Shaping a nanobody against a glutaredoxin-like protein

Our target was a glutaredoxin-like protein from the Spizellomycetales, an order of chytrid fungi, and the sequence here may be just one domain of it.

Target sequence: MRPRLSPTLTLFTKQYCGLCESAKETILRVQQKVPFVLTEVDIEQPANKEWLRKYMFDVPVLHAGDKLVGMHRFTEREVEAWVQSDEISQGNKT

Starting nanobody, 121 residues: QVQLQESGGGLVQPGGSLRLSCAASGRTVSLDIMSWFRQAPGKEREFVAVARWSRGKTFYADSVQGRFTVSRDDAKNTVYLQMNSLKPEDTAVYYCAIDDPYSPSPPPDYWGQGTQVTVSA

Predicted starting complex, target first:
Amino acid sequence: MRPRLSPTLTLFTKQYCGLCESAKETILRVQQKVPFVLTEVDIEQPANKEWLRKYMFDVPVLHAGDKLVGMHRFTEREVEAWVQSDEISQGNKT
Amino acid sequence: QVQLQESGGGLVQPGGSLRLSCAASGRTVSLDIMSWFRQAPGKEREFVAVARWSRGKTFYADSVQGRFTVSRDDAKNTVYLQMNSLKPEDTAVYYCAIDDPYSPSPPPDYWGQGTQVTVSA
């Protein structure tokens, strides 16, 4: 089956991170309006040591598909735009 | 083209000190994520330290905490690893590495060639 894939957002977070909590709330509000898959990665989990090294000072970090689209703070408008951009990019993939 | 060149390695007695340098071109070290790694013969490469200079933050592996310090000289676009109270288990090839913080890939994007540190008993 080769139809368009659902847009995927990946949110990199850690515990005790107020910005991470705010970002997740923003993303979940957008998800009520626009369909996409959200995956959350806790960078402090042992399997995520490379993500911890890279992102520990910059969480929350958001990827759309395989692209880093934002970090620290982002708005509903930005998240919605990134989802739409990921949908276009996935539609053009072979 | 990005280039990283480590220097400052050598032979030192236990308890001694060395300062490693990593001169960079093609990227600005104060804007990137800078890391030091090391690899002893027959072992996997291991994390030593990371700095996110634009945020004023550093982090060290438990095995070197309190003994090693990272710093930089922005005019020379060079980063340093000051290694104090060296132990035989610190013997390894030391690598500097940098990431573009906006790259989505978790391994560092650019690596130096390495410099040997040997701490003889």

We will number residues sequentially along each chain, without an antibody numbering scheme. The site included a helical stretch of the target carrying E50, W51, R53 and K54, the adjoining loop with M56, F57 and D58, and a nearby strand and loop bearing D66, K67, L68 and H72. All the structures and binding outcomes you will meet were computed, and none was measured. A script chose the edits, applying them each time to the best design so far.

We begin with S105K/P107E, in the binder's CDR3. S105 made a backbone hydrogen bond to target K54, and P107 grazed target E50 and R53. Predicted binding was improved, and this variant became the best design so far. K105 kept the backbone bond, while E107 sat close to the like charge of target E50. Those contacts did not explain the gain, and neither edit could be credited alone.

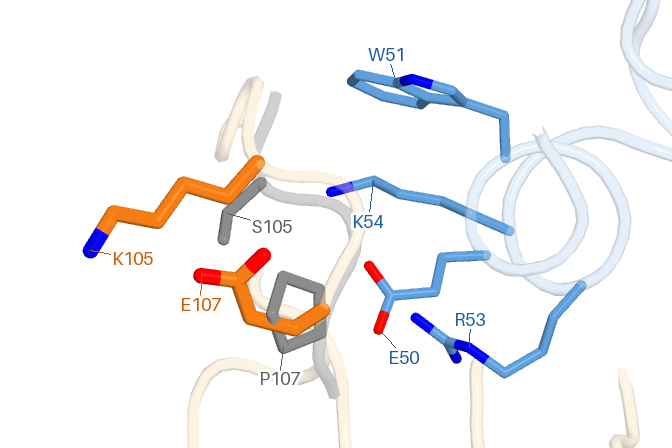
S105K/P107E beside target E50, W51, R53 and K54, with old side chains in gray, new ones in orange and target residues in blue. The close-ups each come from a single predicted structure, whose polar contacts are dashed; the text counts only contacts that most of the models share.

Staying in CDR3, consider Y102L/E107D. Y102 only brushed target L68, and E107 lay near target E50. The pair was predicted to be neutral and was not kept. The leucine was just as peripheral, the aspartate preserved the like-charge pairing, and binder P106 lost its packing on target E50, apparently at little cost.

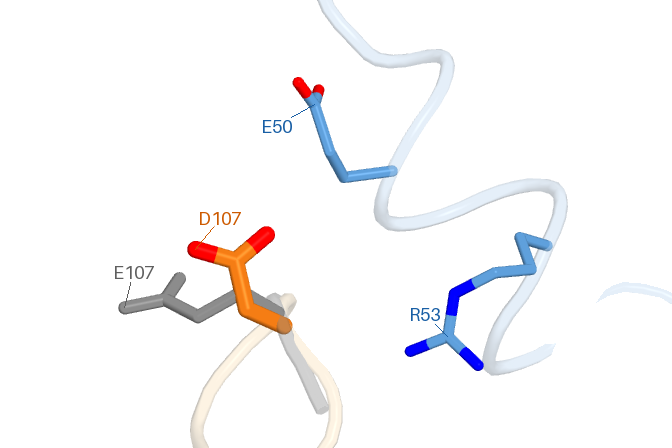
E107D with target E50 and R53.

D99W changed a CDR3 aspartate that formed salt bridges with target R53 and K54. The result was a large predicted loss. Tryptophan packed against those residues but could not pair with their charges, and target R53 also lost its contacts with binder S35, V50 and the P106 backbone. The aspartate probably helped hold that arginine in place among its other partners.

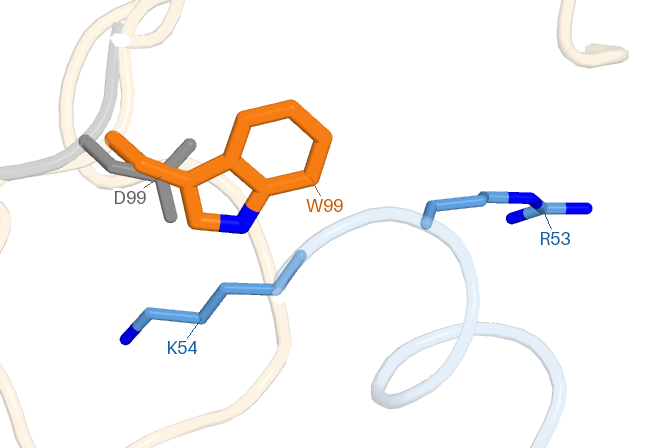
D99W with target R53 and K54.

S35G/K57R altered the binder's S35, a CDR1 residue hydrogen-bonded to target R53, and its K57, a CDR2 residue resting on target F57. This variant was expected to reduce affinity sharply. No reliable bound arrangement emerged, so there were no new contacts to inspect. Glycine lacks the serine hydroxyl, which may have mattered, but the two edits could not be separated.

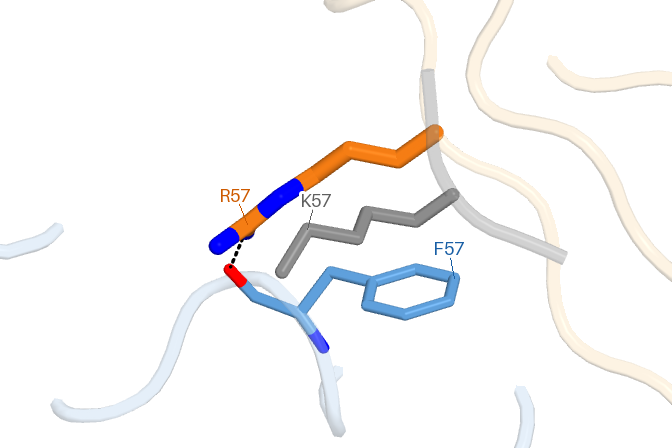
K57R with target F57.

Next came R55H/D99P. In the binder's CDR2, R55 made a salt bridge with target D58 and hydrogen bonds to target H72 and the F57 backbone, while binder D99 paired with target R53 and K54. Together the edits were predicted to be strongly deleterious. Again the complex could not be modelled with confidence. Removing the acid at 99 was a plausible cause, although this variant alone could not establish that.

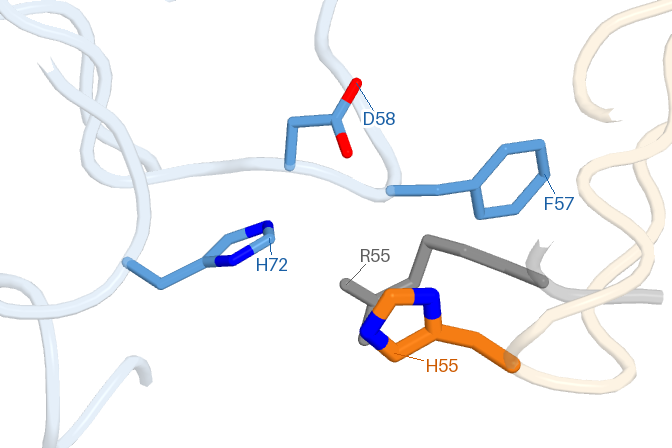
R55H with target F57, D58 and H72.

T58Y replaced a CDR2 threonine that scarcely reached target F57. Predicted binding was unchanged, and the threonine stayed. The tyrosine made equally little contact, so its ring seemed to find nothing to work with.

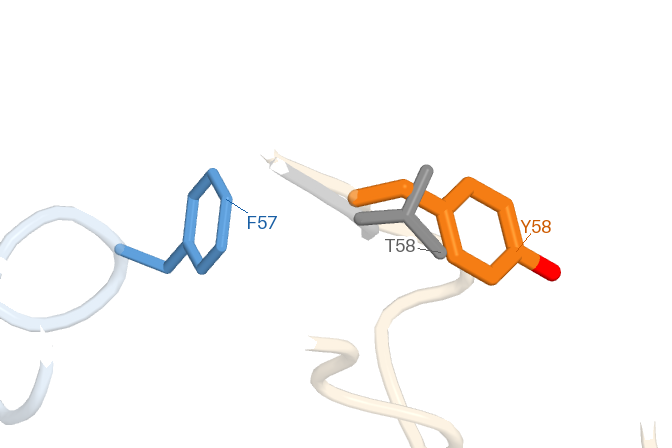
T58Y with target F57.

Back in CDR3, K105L replaced the lysine whose backbone bonded to target K54. This edit was predicted to be neutral and was not adopted. Leucine made the same bond, as serine had. Because the contact used the main chain, the side chain's charge probably counted for little.

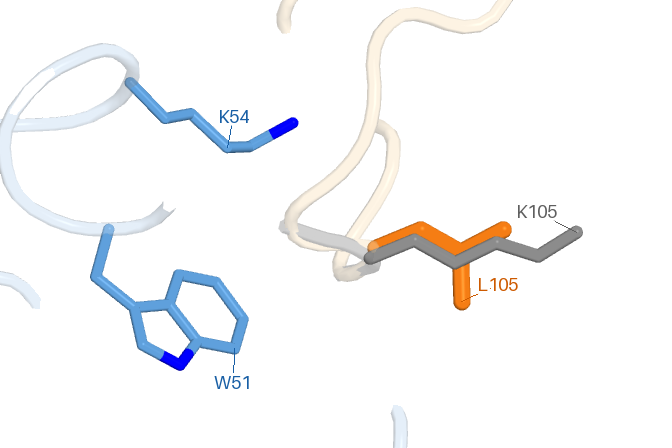
K105L with target W51 and K54.

T58K put a positive charge in place of the binder threonine at the fringe of target F57. No change in affinity was expected, and threonine was retained. Lysine also only skimmed the target, suggesting that this position lay outside the working interface.

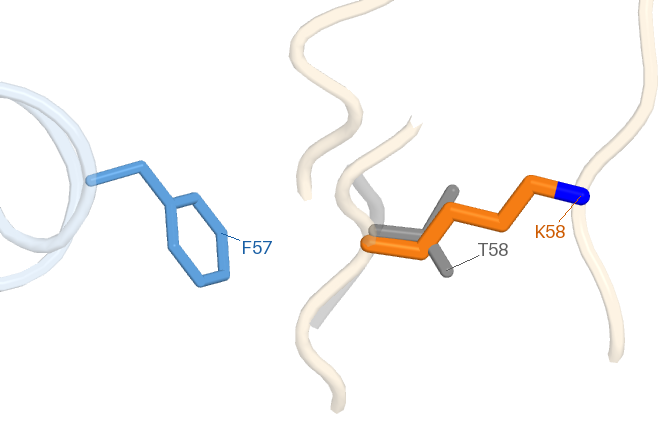
T58K with target F57.

Now take R52K, in CDR2. The arginine lay against target F57 and formed a salt bridge with target D58. The swap was predicted to be beneficial, and it was carried forward. Lysine preserved those interactions and additionally packed against D58. Its slimmer tip may have fitted this loop more closely while still supplying the positive charge.

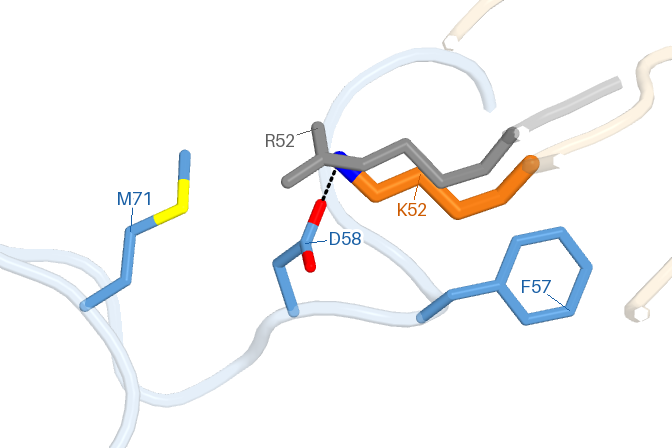
R52K with target F57, D58 and M71.

L31F enlarged a CDR1 residue that had no persistent contact with the target. Predicted binding stayed about the same, so leucine remained. Phenylalanine made no lasting contact either, and its extra hydrophobic surface presumably went unused.

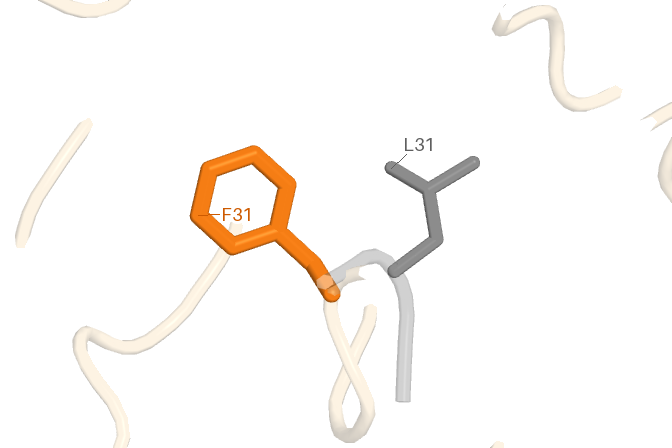
L31F, with no target residue close enough to be drawn.

P101I replaced a CDR3 proline in glancing contact with target L68. The edit was predicted to be neutral and was set aside. Isoleucine stayed on the margin, although binder D99 lost its salt bridge to target K54. That hints that D99's pairing with target R53, which survived, was the more important one.

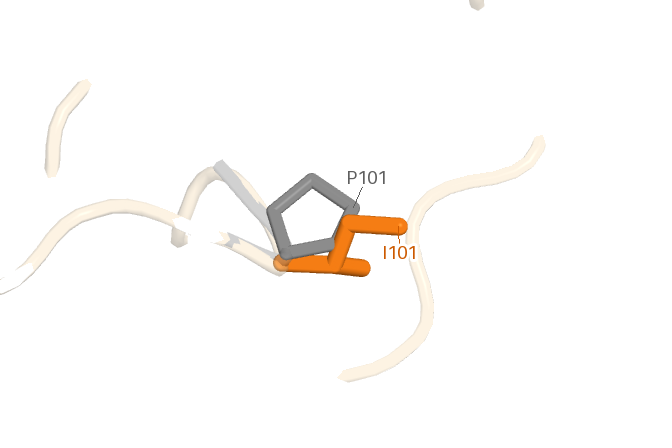
P101I, with no target residue near enough to appear.

With R55Y we return to the CDR2 arginine, which at this point made a salt bridge with target D58 and a hydrogen bond to target H72. Predicted binding was unchanged, and arginine stayed. Tyrosine packed on target F57 and hydrogen-bonded to D58 and H72. A ring with a polar tip could apparently make up for the missing charge.

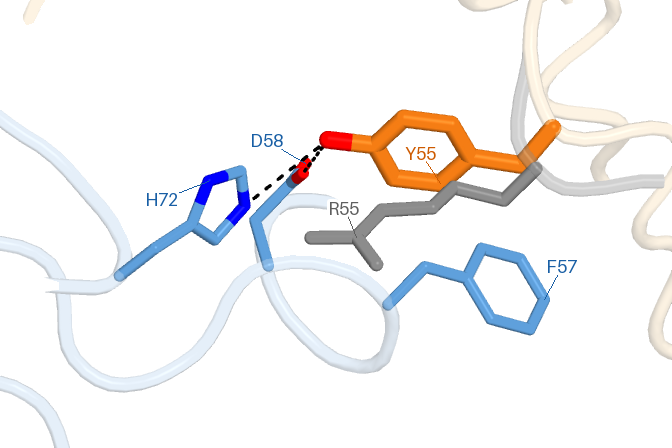
R55Y with target F57, D58 and H72.

I33L rearranged a CDR1 side chain that by then only lightly touched target R53, K54 and D58. It was expected to enhance affinity, and it gave us a new best design so far. Leucine packed against target K54. The two side chains are the same size, so moving the branch outward probably gave a better fit to the lysine's hydrocarbon stem.

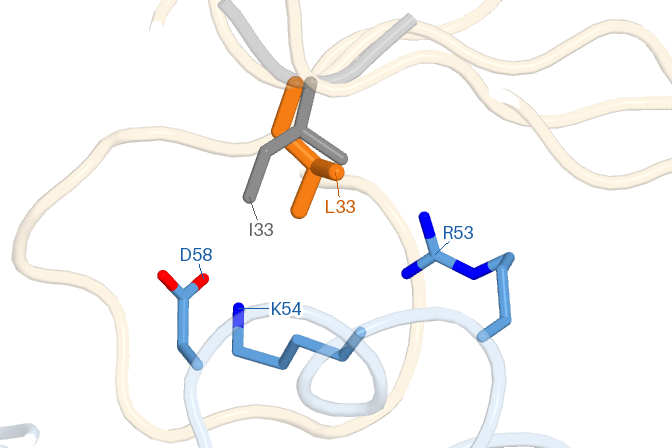
I33L with target R53, K54 and D58.

P108L changed a CDR3 proline that lay against target R53. Predicted binding was greatly reduced. Leucine still packed there, and new contacts appeared elsewhere: binder V50 and F59 met target F57, and the binder's D100 backbone bonded to target K54. But binder S35 lost its hydrogen bond to R53. Proline's rigid ring may have kept the loop in the shape needed to cradle that arginine.

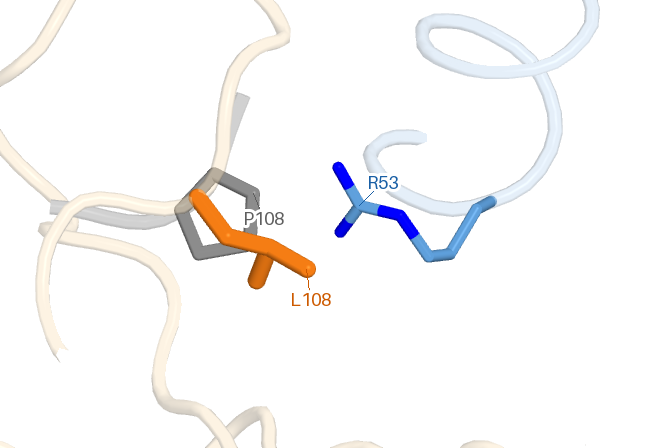
P108L with target R53.

S35R replaced the CDR1 serine that hydrogen-bonded to target R53. Here the prediction was a large loss. The new arginine sat near the like charge of target K54, and binder F37, V50 and D99 all lost their hold on R53. Fresh CDR3 contacts with target K54 and L68 did not compensate. A long, positive side chain probably both crowded and repelled this basic patch.

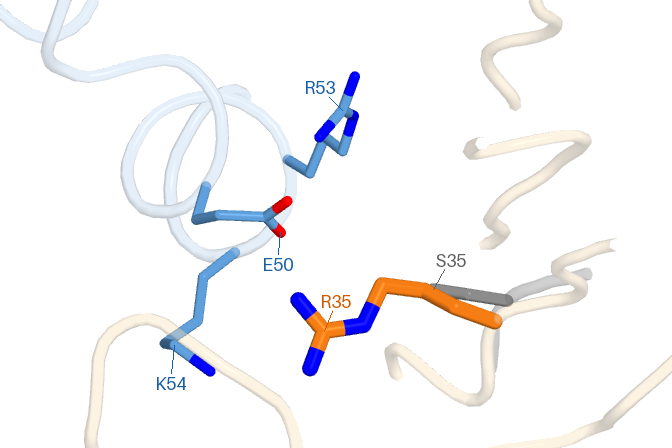
S35R with target E50, R53 and K54.

R55H was then tried by itself, replacing the binder arginine that engaged target D58 and H72. It was predicted to be neutral and was not kept. Histidine packed on target F57 and hydrogen-bonded to D58, much as tyrosine had. This pointed to D99P as the likely problem in R55H/D99P, although the surrounding design had since changed.

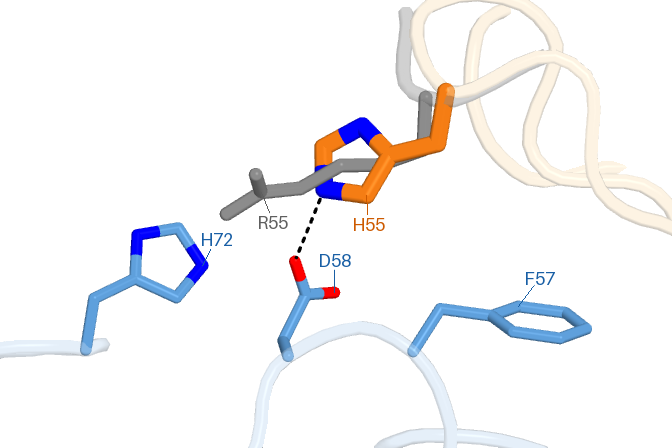
R55H with target F57, D58 and H72.

D99R reversed the charge of the binder aspartate paired with target R53 and K54. The edit was predicted to be severely deleterious. Arginine found a salt bridge with target E50 and packed on K54, but R53 lost its contacts with binder S35, F37 and V50. As with tryptophan, and possibly proline, the likely trouble was leaving R53 without its acidic partner.

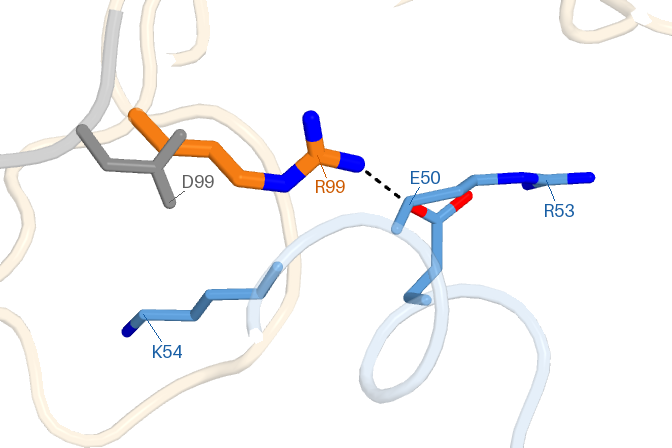
D99R with target E50, R53 and K54.

L33W enlarged the CDR1 leucine that rested on target K54. Predicted binding was reduced, and leucine was retained. Tryptophan packed on target M71 instead. Binder F59 gained contact with target F57, but binder V50 came away from target R53, and binder D99 traded its salt bridge with K54 for simple packing. The ring was probably too bulky for the space that leucine filled.

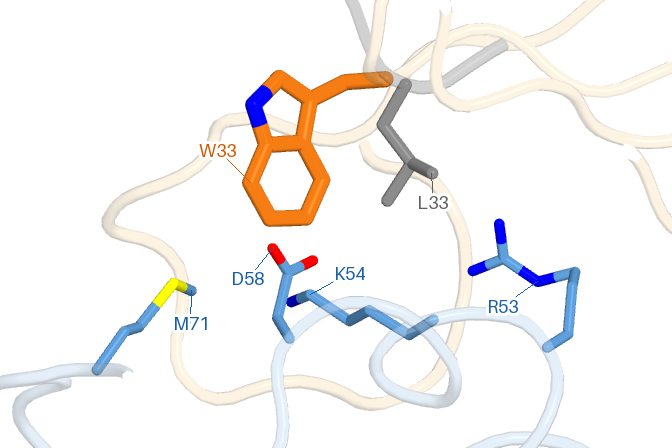
L33W with target R53, K54, D58 and M71.

The best design overall therefore carried I33L/R52K/S105K/P107E. Its predicted binding was greatly improved over the start, and its interface was modelled with confidence.

Final sequence: QVQLQESGGGLVQPGGSLRLSCAASGRTVSLDLMSWFRQAPGKEREFVAVAKWSRGKTFYADSVQGRFTVSRDDAKNTVYLQMNSLKPEDTAVYYCAIDDPYSPKPEPDYWGQGTQVTVSA

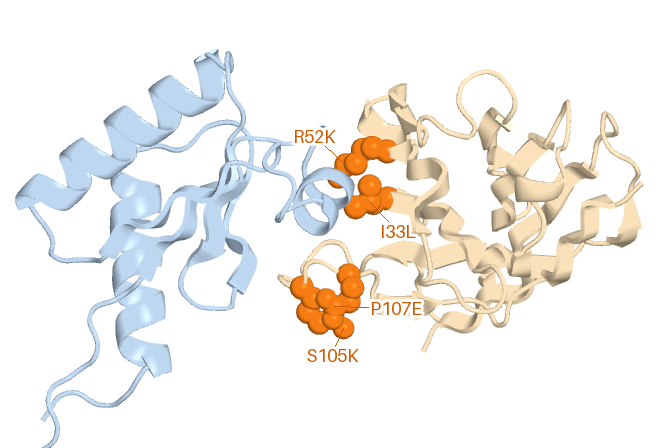
The whole final complex, with the target in pale blue, the binder in pale orange and side chains that differ from the start as orange spheres.

So what did this target want from a binder? Above all, the predictions favored an intact pocket around target R53: an acid at binder 99, a small hydroxyl at 35 and proline at 108. Binder F37, F47, V50 and the P106 backbone completed that pocket, though they were never edited. Against target K54, they favored leucine at binder 33 over isoleucine or tryptophan, alongside backbone bonds from binder 103 and 105.

At target F57 and D58, the predictions preferred lysine to arginine at binder 52, while binder 55 accepted arginine, tyrosine or histidine, all able to donate a hydrogen bond. Binder 31, 58, 101, 102 and 105 tolerated the replacements tried, and the value of E107 alone remained unresolved. What the predictions argued against was removing the acid at 99, putting positive charge or bulk at 35, oversizing 33 or giving up the proline at 108. In these models, new contacts elsewhere did not repay a weakened grip on target R53.